# Designing an antibody Fv against holo-[acyl-carrier-protein] synthase

Target, the clostridial synthase: MIIGVGVDTVEISRIEQSIQIEHFIHSVFTEGEIKNEHGNRAEYYATRFACKEAVFKALNRKLDFRTIETLNHEDGSPYVVNRYDVKNILISITTEAGLATAFCVIEN

Starting Fv: VH: EVQLQESGPSLVKPSQTLSLTCSVTGVSIIHLSQNWIRKFPGNKFEYMGYIDHRGYVSYNPSLKSRISFTRDTSKNQFYLKLNSVTTEDTATYYCAISTAAIWGAGTTVTVSS VL: DVVMTQSPVSLPVSLGDQASISCRSSQSLVDSNGDIDLHWFLQKPGQSPKLLIYKVSILNSGVPDRFSGSGSGTDFTFKISRVEAEDLGVYFCFQSTHEPGTFGGGTKLEIK

Modelled complex:
Amino acid sequence: MIIGVGVDTVEISRIEQSIQIEHFIHSVFTEGEIKNEHGNRAEYYATRFACKEAVFKALNRKLDFRTIETLNHEDGSPYVVNRYDVKNILISITTEAGLATAFCVIEN
Amino acid sequence: EVQLQESGPSLVKPSQTLSLTCSVTGVSIIHLSQNWIRKFPGNKFEYMGYIDHRGYVSYNPSLKSRISFTRDTSKNQFYLKLNSVTTEDTATYYCAISTAAIWGAGTTVTVSS
Amino acid sequence: DVVMTQSPVSLPVSLGDQASISCRSSQSLVDSNGDIDLHWFLQKPGQSPKLLIYKVSILNSGVPDRFSGSGSGTDFTFKISRVEAEDLGVYFCFQSTHEPGTFGGGTKLEIK
Repeated sequence: MIIGVGVDTVEISRIEQSIQIEHFIHSVFTEGEIKNEHGNRAEYYATRFACKEAVFKALNRKLDFRTIETLNHEDGSPYVVNRYDVKNILISITTEAGLATAFCVIEN
Repeated sequence: EVQLQESGPSLVKPSQTLSLTCSVTGVSIIHLSQNWIRKFPGNKFEYMGYIDHRGYVSYNPSLKSRISFTRDTSKNQFYLKLNSVTTEDTATYYCAISTAAIWGAGTTVTVSS
Repeated sequence: DVVMTQSPVSLPVSLGDQASISCRSSQSLVDSNGDIDLHWFLQKPGQSPKLLIYKVSILNSGVPDRFSGSGSGTDFTFKISRVEAEDLGVYFCFQSTHEPGTFGGGTKLEIK
């Protein structure tokens, strides 16, 4: 049963500005997400920021936004580390036209 | 280059409201925290509180009944209001972003009759 | 509020000396995620504070590696391996683990 959904879109150019502040990276993203960095740097962090927003909205709970962690399986597909009392957290991400979008579905 | 600049009055009378603006260039504030800090005569800092990237506001409890923070992300600015000031509010006021990672130049505000 | 106690208040040095500054908190700065939000700033006369070290030991961008930070729980140390003239000023620790964030009283690093 779907019990939550969330979506977020992030402007990549704004994240590109913010990641030049190294403190921002270490304050917002998990060590796992930083270690998982790949591809275009600004696009990568924009997708992970969008994932944090989408998951936060979908869970709709009092939780620390910064601890929400999205990594990749060996096949390259994204996943959210499930630290929450729910059966499934499903995530999809895309980038297009200077935007990063993340969509999250919570199943119980 | 990221720059922050405080603006507002340098002299405020007791019982009035102190209003300050922080203008930010070189980075969008929308995904960063916005912070206010003041330094009293005698070199003591007080962290006044913050607005997080989602717009949630947290105030230092010592100021909670008198203080408000707002922001305008379209102007890349954020604001401090401190009501009912006394001479004990005389300080240098700093704006900052990203949990005090980058500070403005500071503005000295004197509360005096 | 978490009380942050810095020592010494004043630290006279000769150029090239090592310098060590202590910061102690009235309660543990380790949060429920295991993170420690303890930071170090330098304020030179007539300037705004500059972030040197965040999260105990991470050097901010552009900060020389002669600066270091360490500690855990309630006891934290900031060190300069070889003091240079540009290092003179007042050093502050700051914790943001507990609300409200709180600063130490400062340590003035000055020439003997």

The site is mostly helical, with an exposed His23, hydrophobic residues including Phe24, Phe49 and Phe56, and the charged Glu53 and Arg66. Antibody residues carry H: (heavy) or L: (light), numbered sequentially along each chain; unprefixed residues are the target's. Each round modifies the reference, the best design so far. All structures and effects come from computational prediction, not measurement.

## Round 1

Problem: H:Leu32 rests on Phe24, while H:Arg54 pairs with Glu53 and lies against Phe56. Should H:p.Leu32Tyr with H:p.Arg54Lys go into affinity maturation?

Solution: No; predicted binding falls sharply. H:Tyr32 adds Ile21 and a hydrogen bond to Ser18's backbone, and H:Lys54 keeps the salt bridge. These contacts do not explain the loss.

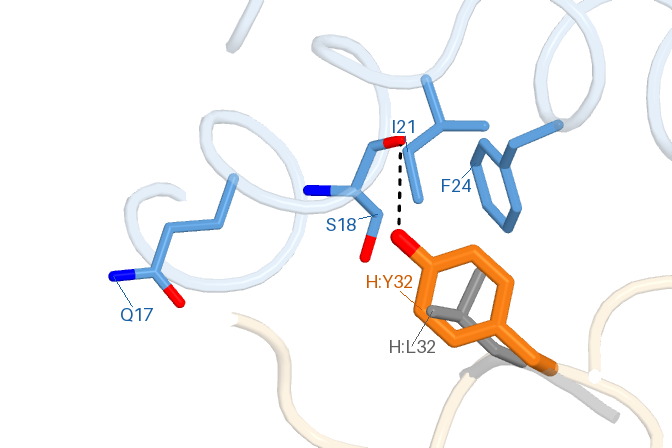
H:p.Leu32Tyr near Ser18, Ile21 and Phe24, with the old side chain gray, the new orange and target residues blue. Here and below, any dashes link polar atoms that lie close in one sampled model; the description keeps to bonds found in a majority of the models.

## Round 2

Problem: H:Ala101 touches His23, and L:Ser61 grazes Glu22. True or false: H:p.Ala101Tyr with L:p.Ser61Asn would impair recognition.

Solution: True, as modelled. H:Tyr101 also reaches Ile21, while L:Asn61 remains peripheral. The ring may be too bulky here.

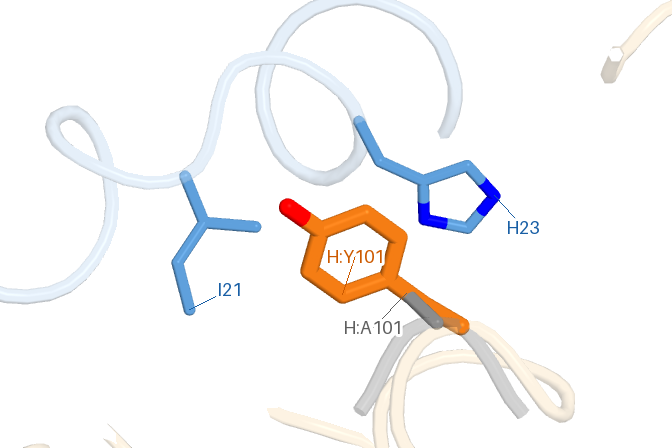
H:p.Ala101Tyr beside Ile21 and His23.

## Round 3

Problem: H:His31 sits against Ile15 and Phe49, and L:Ser61 skims Glu22. Could you say whether H:p.His31Phe with L:p.Ser61Asn favours binding?

Solution: The pair is predicted to be neutral. H:Phe31 adds Val10, Arg14 and Phe24, and L:Asn61 settles against Glu22. This largely hydrophobic patch seems to accept either ring.

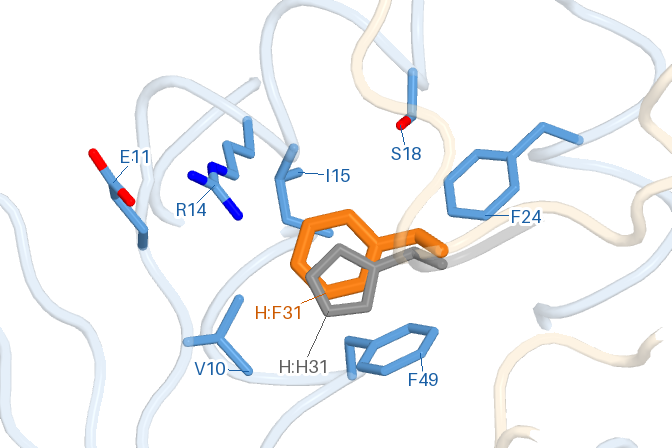
H:p.His31Phe among Val10, Arg14, Ile15, Phe24 and Phe49.

## Round 4

Problem: H:Arg54 meets Glu53 and Phe56. Would H:p.Arg54Trp bind any differently from the reference?

Solution: Yes, more weakly in the model. Tryptophan touches Glu53, Phe56 and Lys62 but forms no salt bridge, probably leaving the carboxylate short of a polar partner.

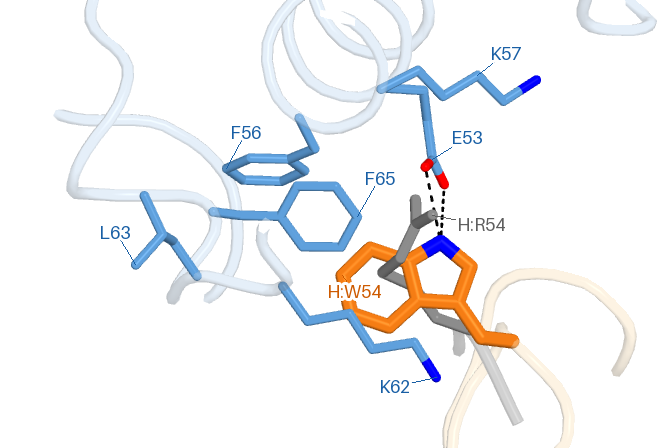
H:p.Arg54Trp near Glu53, Phe56 and Lys62.

## Round 5

Problem: H:Arg54 pairs with Glu53, whereas L:Asp35 has no lasting contact. Is the H:p.Arg54His, L:p.Asp35Phe variant a stronger binder?

Solution: Yes, much stronger by prediction, and it becomes the reference. H:His54 hydrogen-bonds to Glu53 and nestles against Phe56 and Phe65, while L:Phe35 covers Asp64, Arg66 and Thr67. Either the compact polar ring or the newly covered surface could explain the gain.

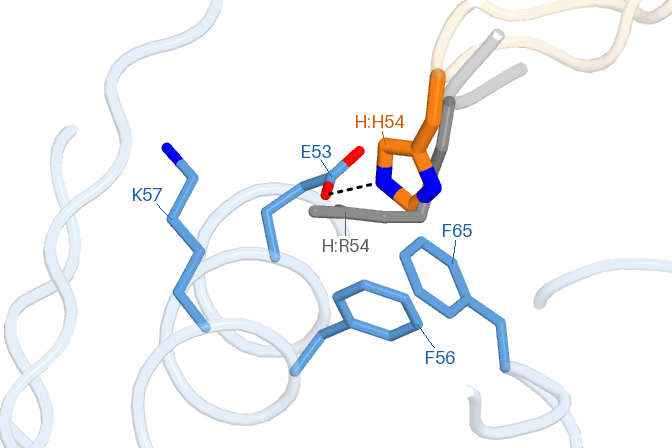
H:p.Arg54His with Glu53, Phe56 and Phe65.

## Round 6

Problem: H:His54 bonds to Glu53 beside Phe56 and Phe65; L:Phe35 covers Asp64, Arg66 and Thr67. Should H:p.His54Phe with L:p.Phe35Tyr be carried forward?

Solution: No; computed binding drops steeply. H:Phe54 loses the hydrogen bond and Phe65. L:Tyr35 bonds to Arg66's backbone but releases Asp64 and Thr67. Either loss could be responsible.

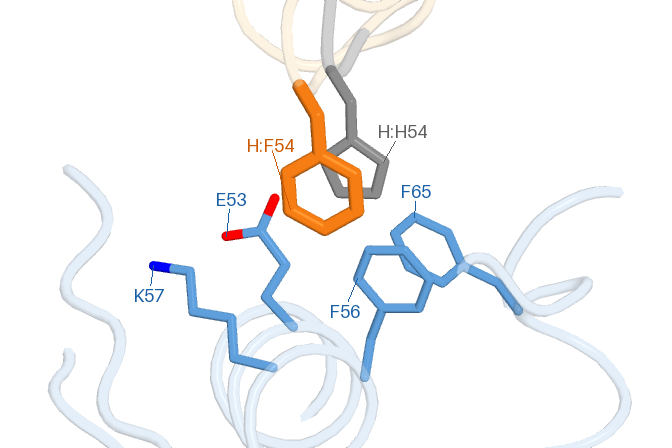
H:p.His54Phe near Glu53, Phe56 and Phe65.

## Round 7

Problem: H:Tyr56 only brushes Lys62. True or false: H:p.Tyr56Phe would impair recognition.

Solution: False; predicted recognition holds steady, and the reference stands. Phenylalanine is equally peripheral, so the hydroxyl apparently contributes little.

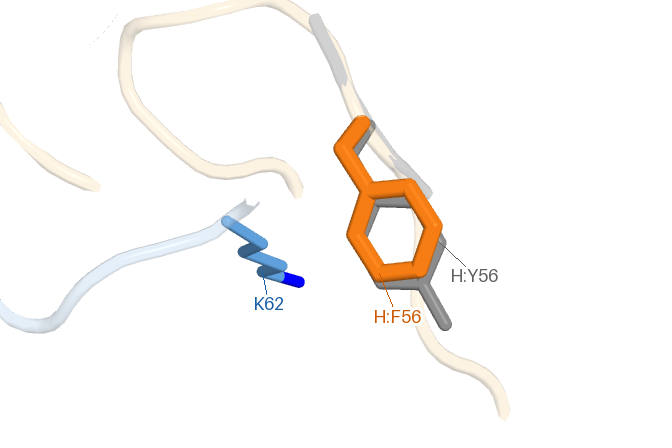
H:p.Tyr56Phe near Lys62.

## Round 8

Problem: L:Asp37 forms a salt bridge with Arg66. Is L:p.Asp37Gln favourable for binding?

Solution: No, it is predicted to be highly unfavourable. Neutral glutamine scarcely reaches Arg66. Although L:Asp31 takes up a salt bridge with that arginine, the charge seems to be needed at L:37 itself.

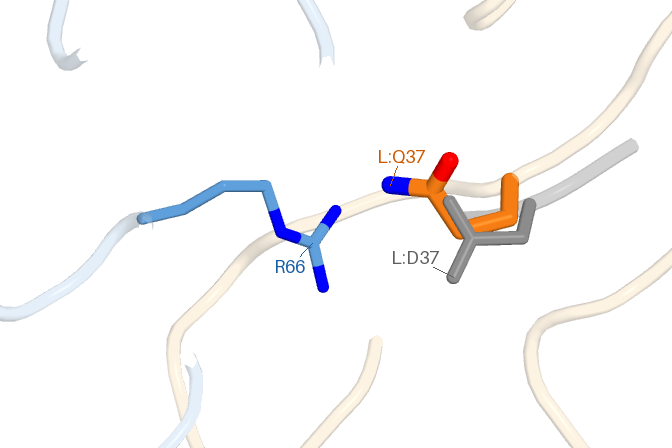
L:p.Asp37Gln near Arg66.

## Round 9

Problem: H:Val27 touches Gln17 and Ile21; H:His31 touches Ile15 and Phe49. Would H:p.Val27Leu with H:p.His31Ala change binding?

Solution: Yes, it is expected to be far weaker. H:Leu27 keeps both neighbours, while H:Ala31 trades Ile15 for Phe24. Backbone hydrogen bonds vanish between H:Gly26 and Gln20 and between H:Ser98 and His23. An underfilled patch or a shifted loop may be responsible.

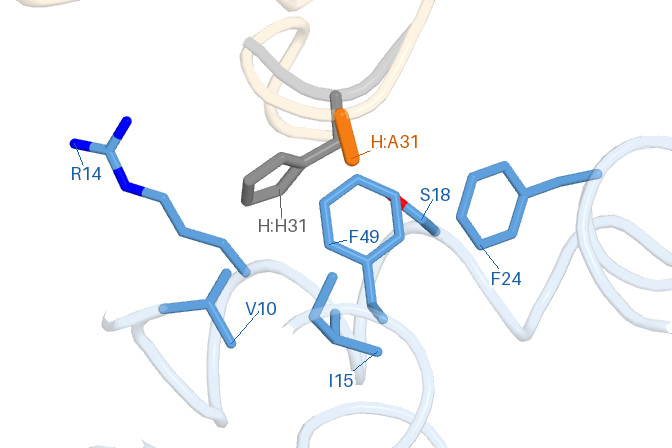
H:p.His31Ala near Ile15, Phe24 and Phe49.

## Round 10

Problem: H:Val27 lies against Gln17 and Ile21, and L:Asp31 sits near the like-charged Asp64. Is the H:p.Val27Phe, L:p.Asp31His variant a stronger binder?

Solution: No, it is modelled as much weaker. H:Phe27 adds Ser18, and L:His31 leaves the interface. H:Gly26 again loses Gln20, and L:Phe35 slips off Asp64 and Thr67, which may outweigh any relief from repulsion.

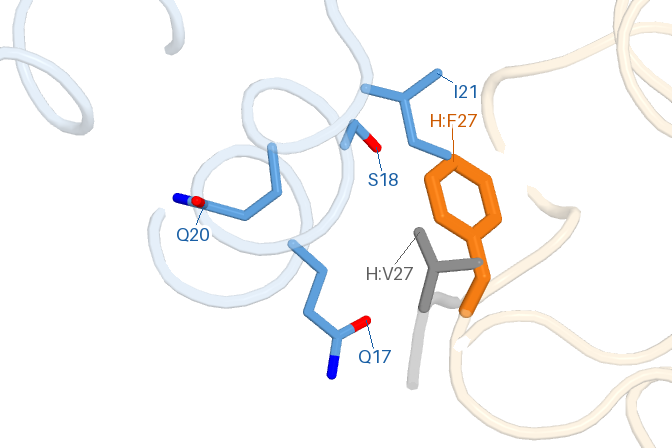
H:p.Val27Phe beside Gln17, Ser18, Gln20 and Ile21.

## Round 11

Problem: H:Val27 contacts Gln17 and Ile21; H:Ser98 hydrogen-bonds to His23 through both backbone and side chain. Should H:p.Val27Ile with H:p.Ser98Gly advance?

Solution: No; the pair undermines predicted binding. H:Ile27 adds Ser18, but H:Gly26 loses Gln20. H:Gly98 keeps only the backbone bond, and H:Ala101 leaves His23. A looser hold on either target residue could matter.

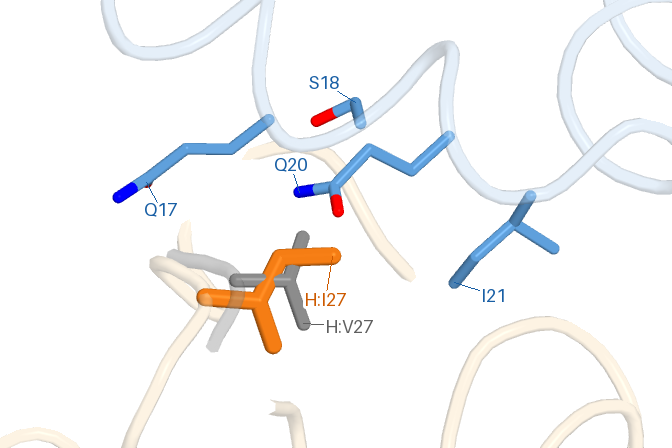
H:p.Val27Ile beside Gln17, Ser18, Gln20 and Ile21.

## Round 12

Problem: H:Ala101 touches His23, and L:Asp37 pairs with Arg66. True or false: H:p.Ala101Val with L:p.Asp37Ala would impair recognition.

Solution: True, and severely in the model. H:Val101 retains His23, but L:Ala37 contacts nothing and L:Phe35 loses Asp64 and Thr67. Given round 8, the missing salt bridge is the likelier cause.

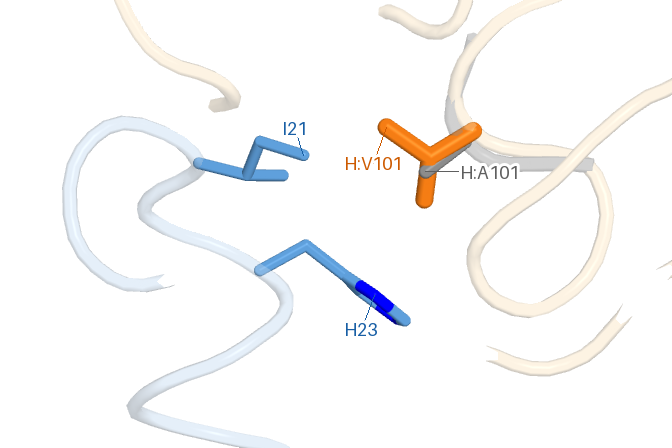
H:p.Ala101Val near Ile21 and His23.

## Round 13

Problem: H:His31 rests on Ile15 and Phe49, while L:Asp37 engages Arg66. Could you say whether H:p.His31Arg with L:p.Asp37Phe is favourable?

Solution: It is computed to be very unfavourable. H:Arg31 forms salt bridges with Asp8 and Glu53, but H:His53 loses its hydrogen bond to Glu53. L:Phe37 lies against Arg66 without balancing its charge, a loss the new bridges apparently cannot offset.

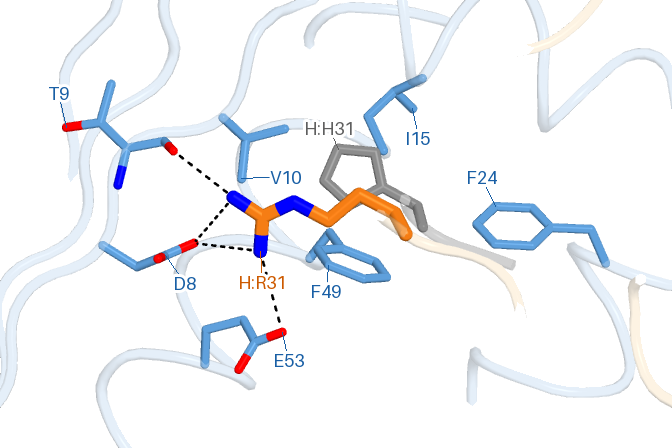
H:p.His31Arg near Asp8, Thr9, Phe49 and Glu53.

## Round 14

Problem: L:Lys55 hydrogen-bonds to Ser27 and His26's backbone, close to the like-charged Arg66. L:Ile58 has no stable contact. Would L:p.Lys55Gly with L:p.Ile58Lys alter binding?

Solution: Yes, predicted binding strengthens, making this the reference. L:Gly55 gives up its contacts, while L:Lys58 lies against His26 and pairs with Glu31. Moving the positive charge away from Arg66 plausibly helps, though neither substitution is tested alone.

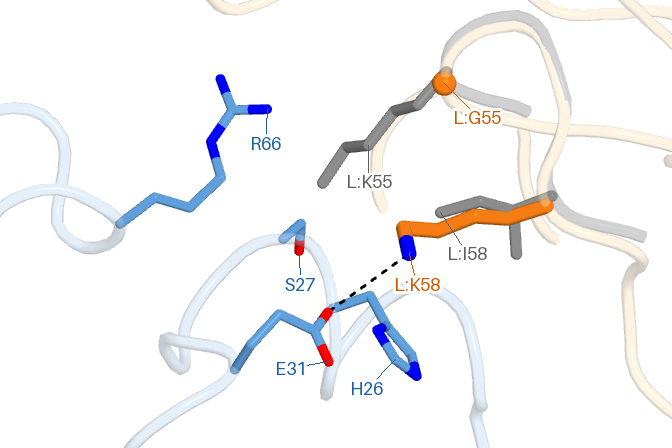
L:p.Lys55Gly and L:p.Ile58Lys with His26, Ser27, Glu31 and Arg66.

## Round 15

Problem: H:Val27 touches Gln17; H:His54 engages Glu53, Phe56 and Phe65. Is the H:p.Val27Tyr, H:p.His54Arg variant a stronger binder?

Solution: No, it is predicted to be far weaker. H:Tyr27 adds Gln20 and Ile21, yet H:Gly26 loses its bond to Gln20. H:Arg54 retains only Phe56, without recovering its original salt bridge. Both changes may contribute.

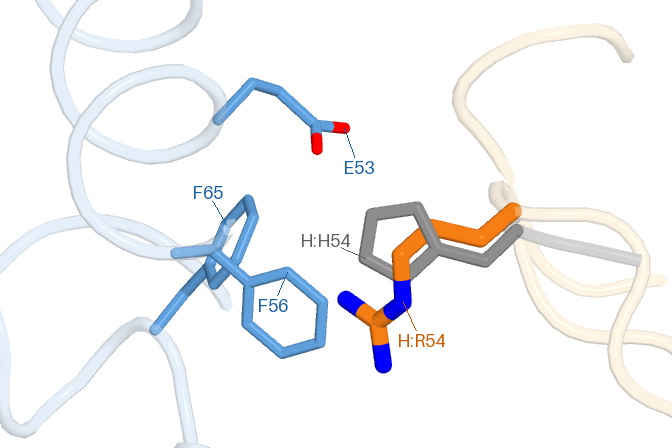
H:p.His54Arg near Glu53, Phe56 and Phe65.

## Round 16

Problem: H:Ser98 hydrogen-bonds to His23. Should H:p.Ser98Asp go into affinity maturation?

Solution: Yes; it boosts computed binding and becomes the reference. Aspartate keeps the His23 bonds, fits against His23 and Phe24, and hydrogen-bonds to Phe24's backbone. Its carboxylate probably suits the exposed backbone NH near the start of this helix.

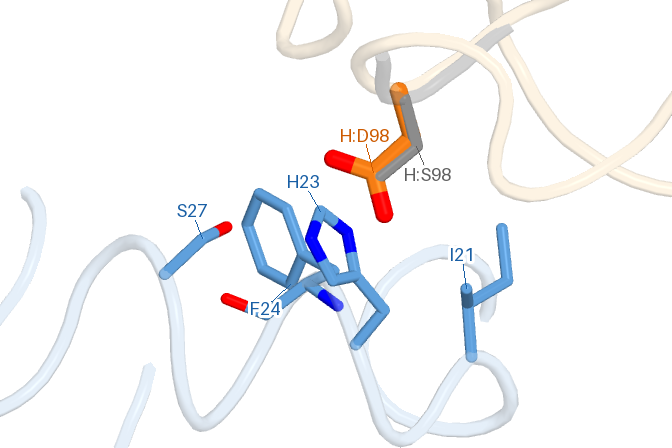
H:p.Ser98Asp with His23 and Phe24.

## Round 17

Problem: H:Ala101 touches His23, and L:Lys58 rests on His26. True or false: H:p.Ala101Gln with L:p.Lys58Ser would impair recognition.

Solution: True, according to the model. H:Gln101 keeps His23, but L:Ser58 falls short of the target and H:Asp98 loses its backbone bond to His23. Crowding at His23 or the lost His26 contact could explain this.

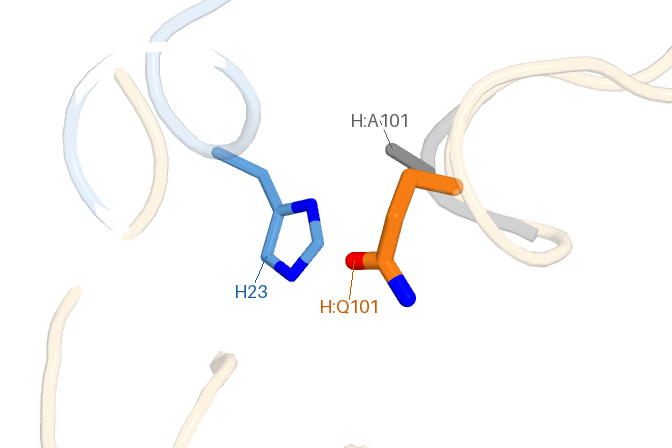
H:p.Ala101Gln beside His23.

## What the predictions favour

The best design comes from round 16: VH: EVQLQESGPSLVKPSQTLSLTCSVTGVSIIHLSQNWIRKFPGNKFEYMGYIDHHGYVSYNPSLKSRISFTRDTSKNQFYLKLNSVTTEDTATYYCAIDTAAIWGAGTTVTVSS VL: DVVMTQSPVSLPVSLGDQASISCRSSQSLVDSNGFIDLHWFLQKPGQSPKLLIYGVSKLNSGVPDRFSGSGSGTDFTFKISRVEAEDLGVYFCFQSTHEPGTFGGGTKLEIK

It carries H:p.Arg54His, H:p.Ser98Asp, L:p.Asp35Phe, L:p.Lys55Gly and L:p.Ile58Lys. Its predicted binding far exceeds the starting design's, with a confidently modelled interface.

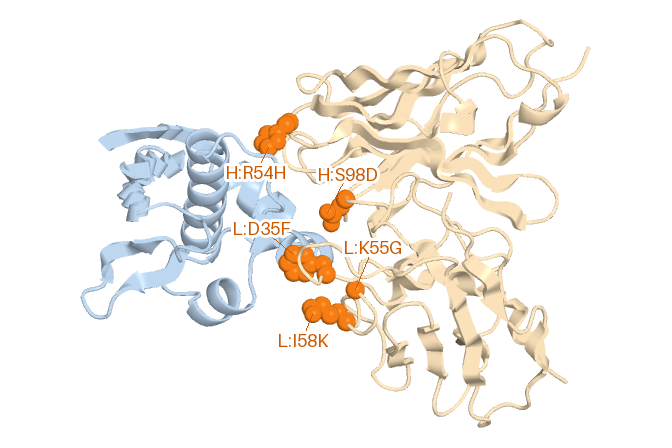
The final complex, with the target pale blue, the binder pale orange and changed side chains as orange spheres.

Single substitutions give the firmest guidance: the predictions favour aspartate at L:37 for Arg66 and at H:98 for His23 and Phe24, and disfavour tryptophan at H:54.

Paired substitutions suggest a compact, hydrogen-bonding ring at H:54 for Glu53, Phe56 and Phe65, and phenylalanine at L:35 over Asp64, Arg66 and Thr67. They also favour lysine at L:58 rather than L:55, against His26, although its Glu31 bridge does not persist. Histidine or phenylalanine appears to suit H:31, against Ile15 and Phe49.

The predictions argue against removing the charge at L:37 and, more tentatively, against enlarging H:Val27 or H:Ala101. Every design enlarging either fares worse, though always with a second substitution, and larger residues at H:27 consistently coincide with loss of the H:Gly26 bond to Gln20. Extra contacts alone are a poor guide at this site.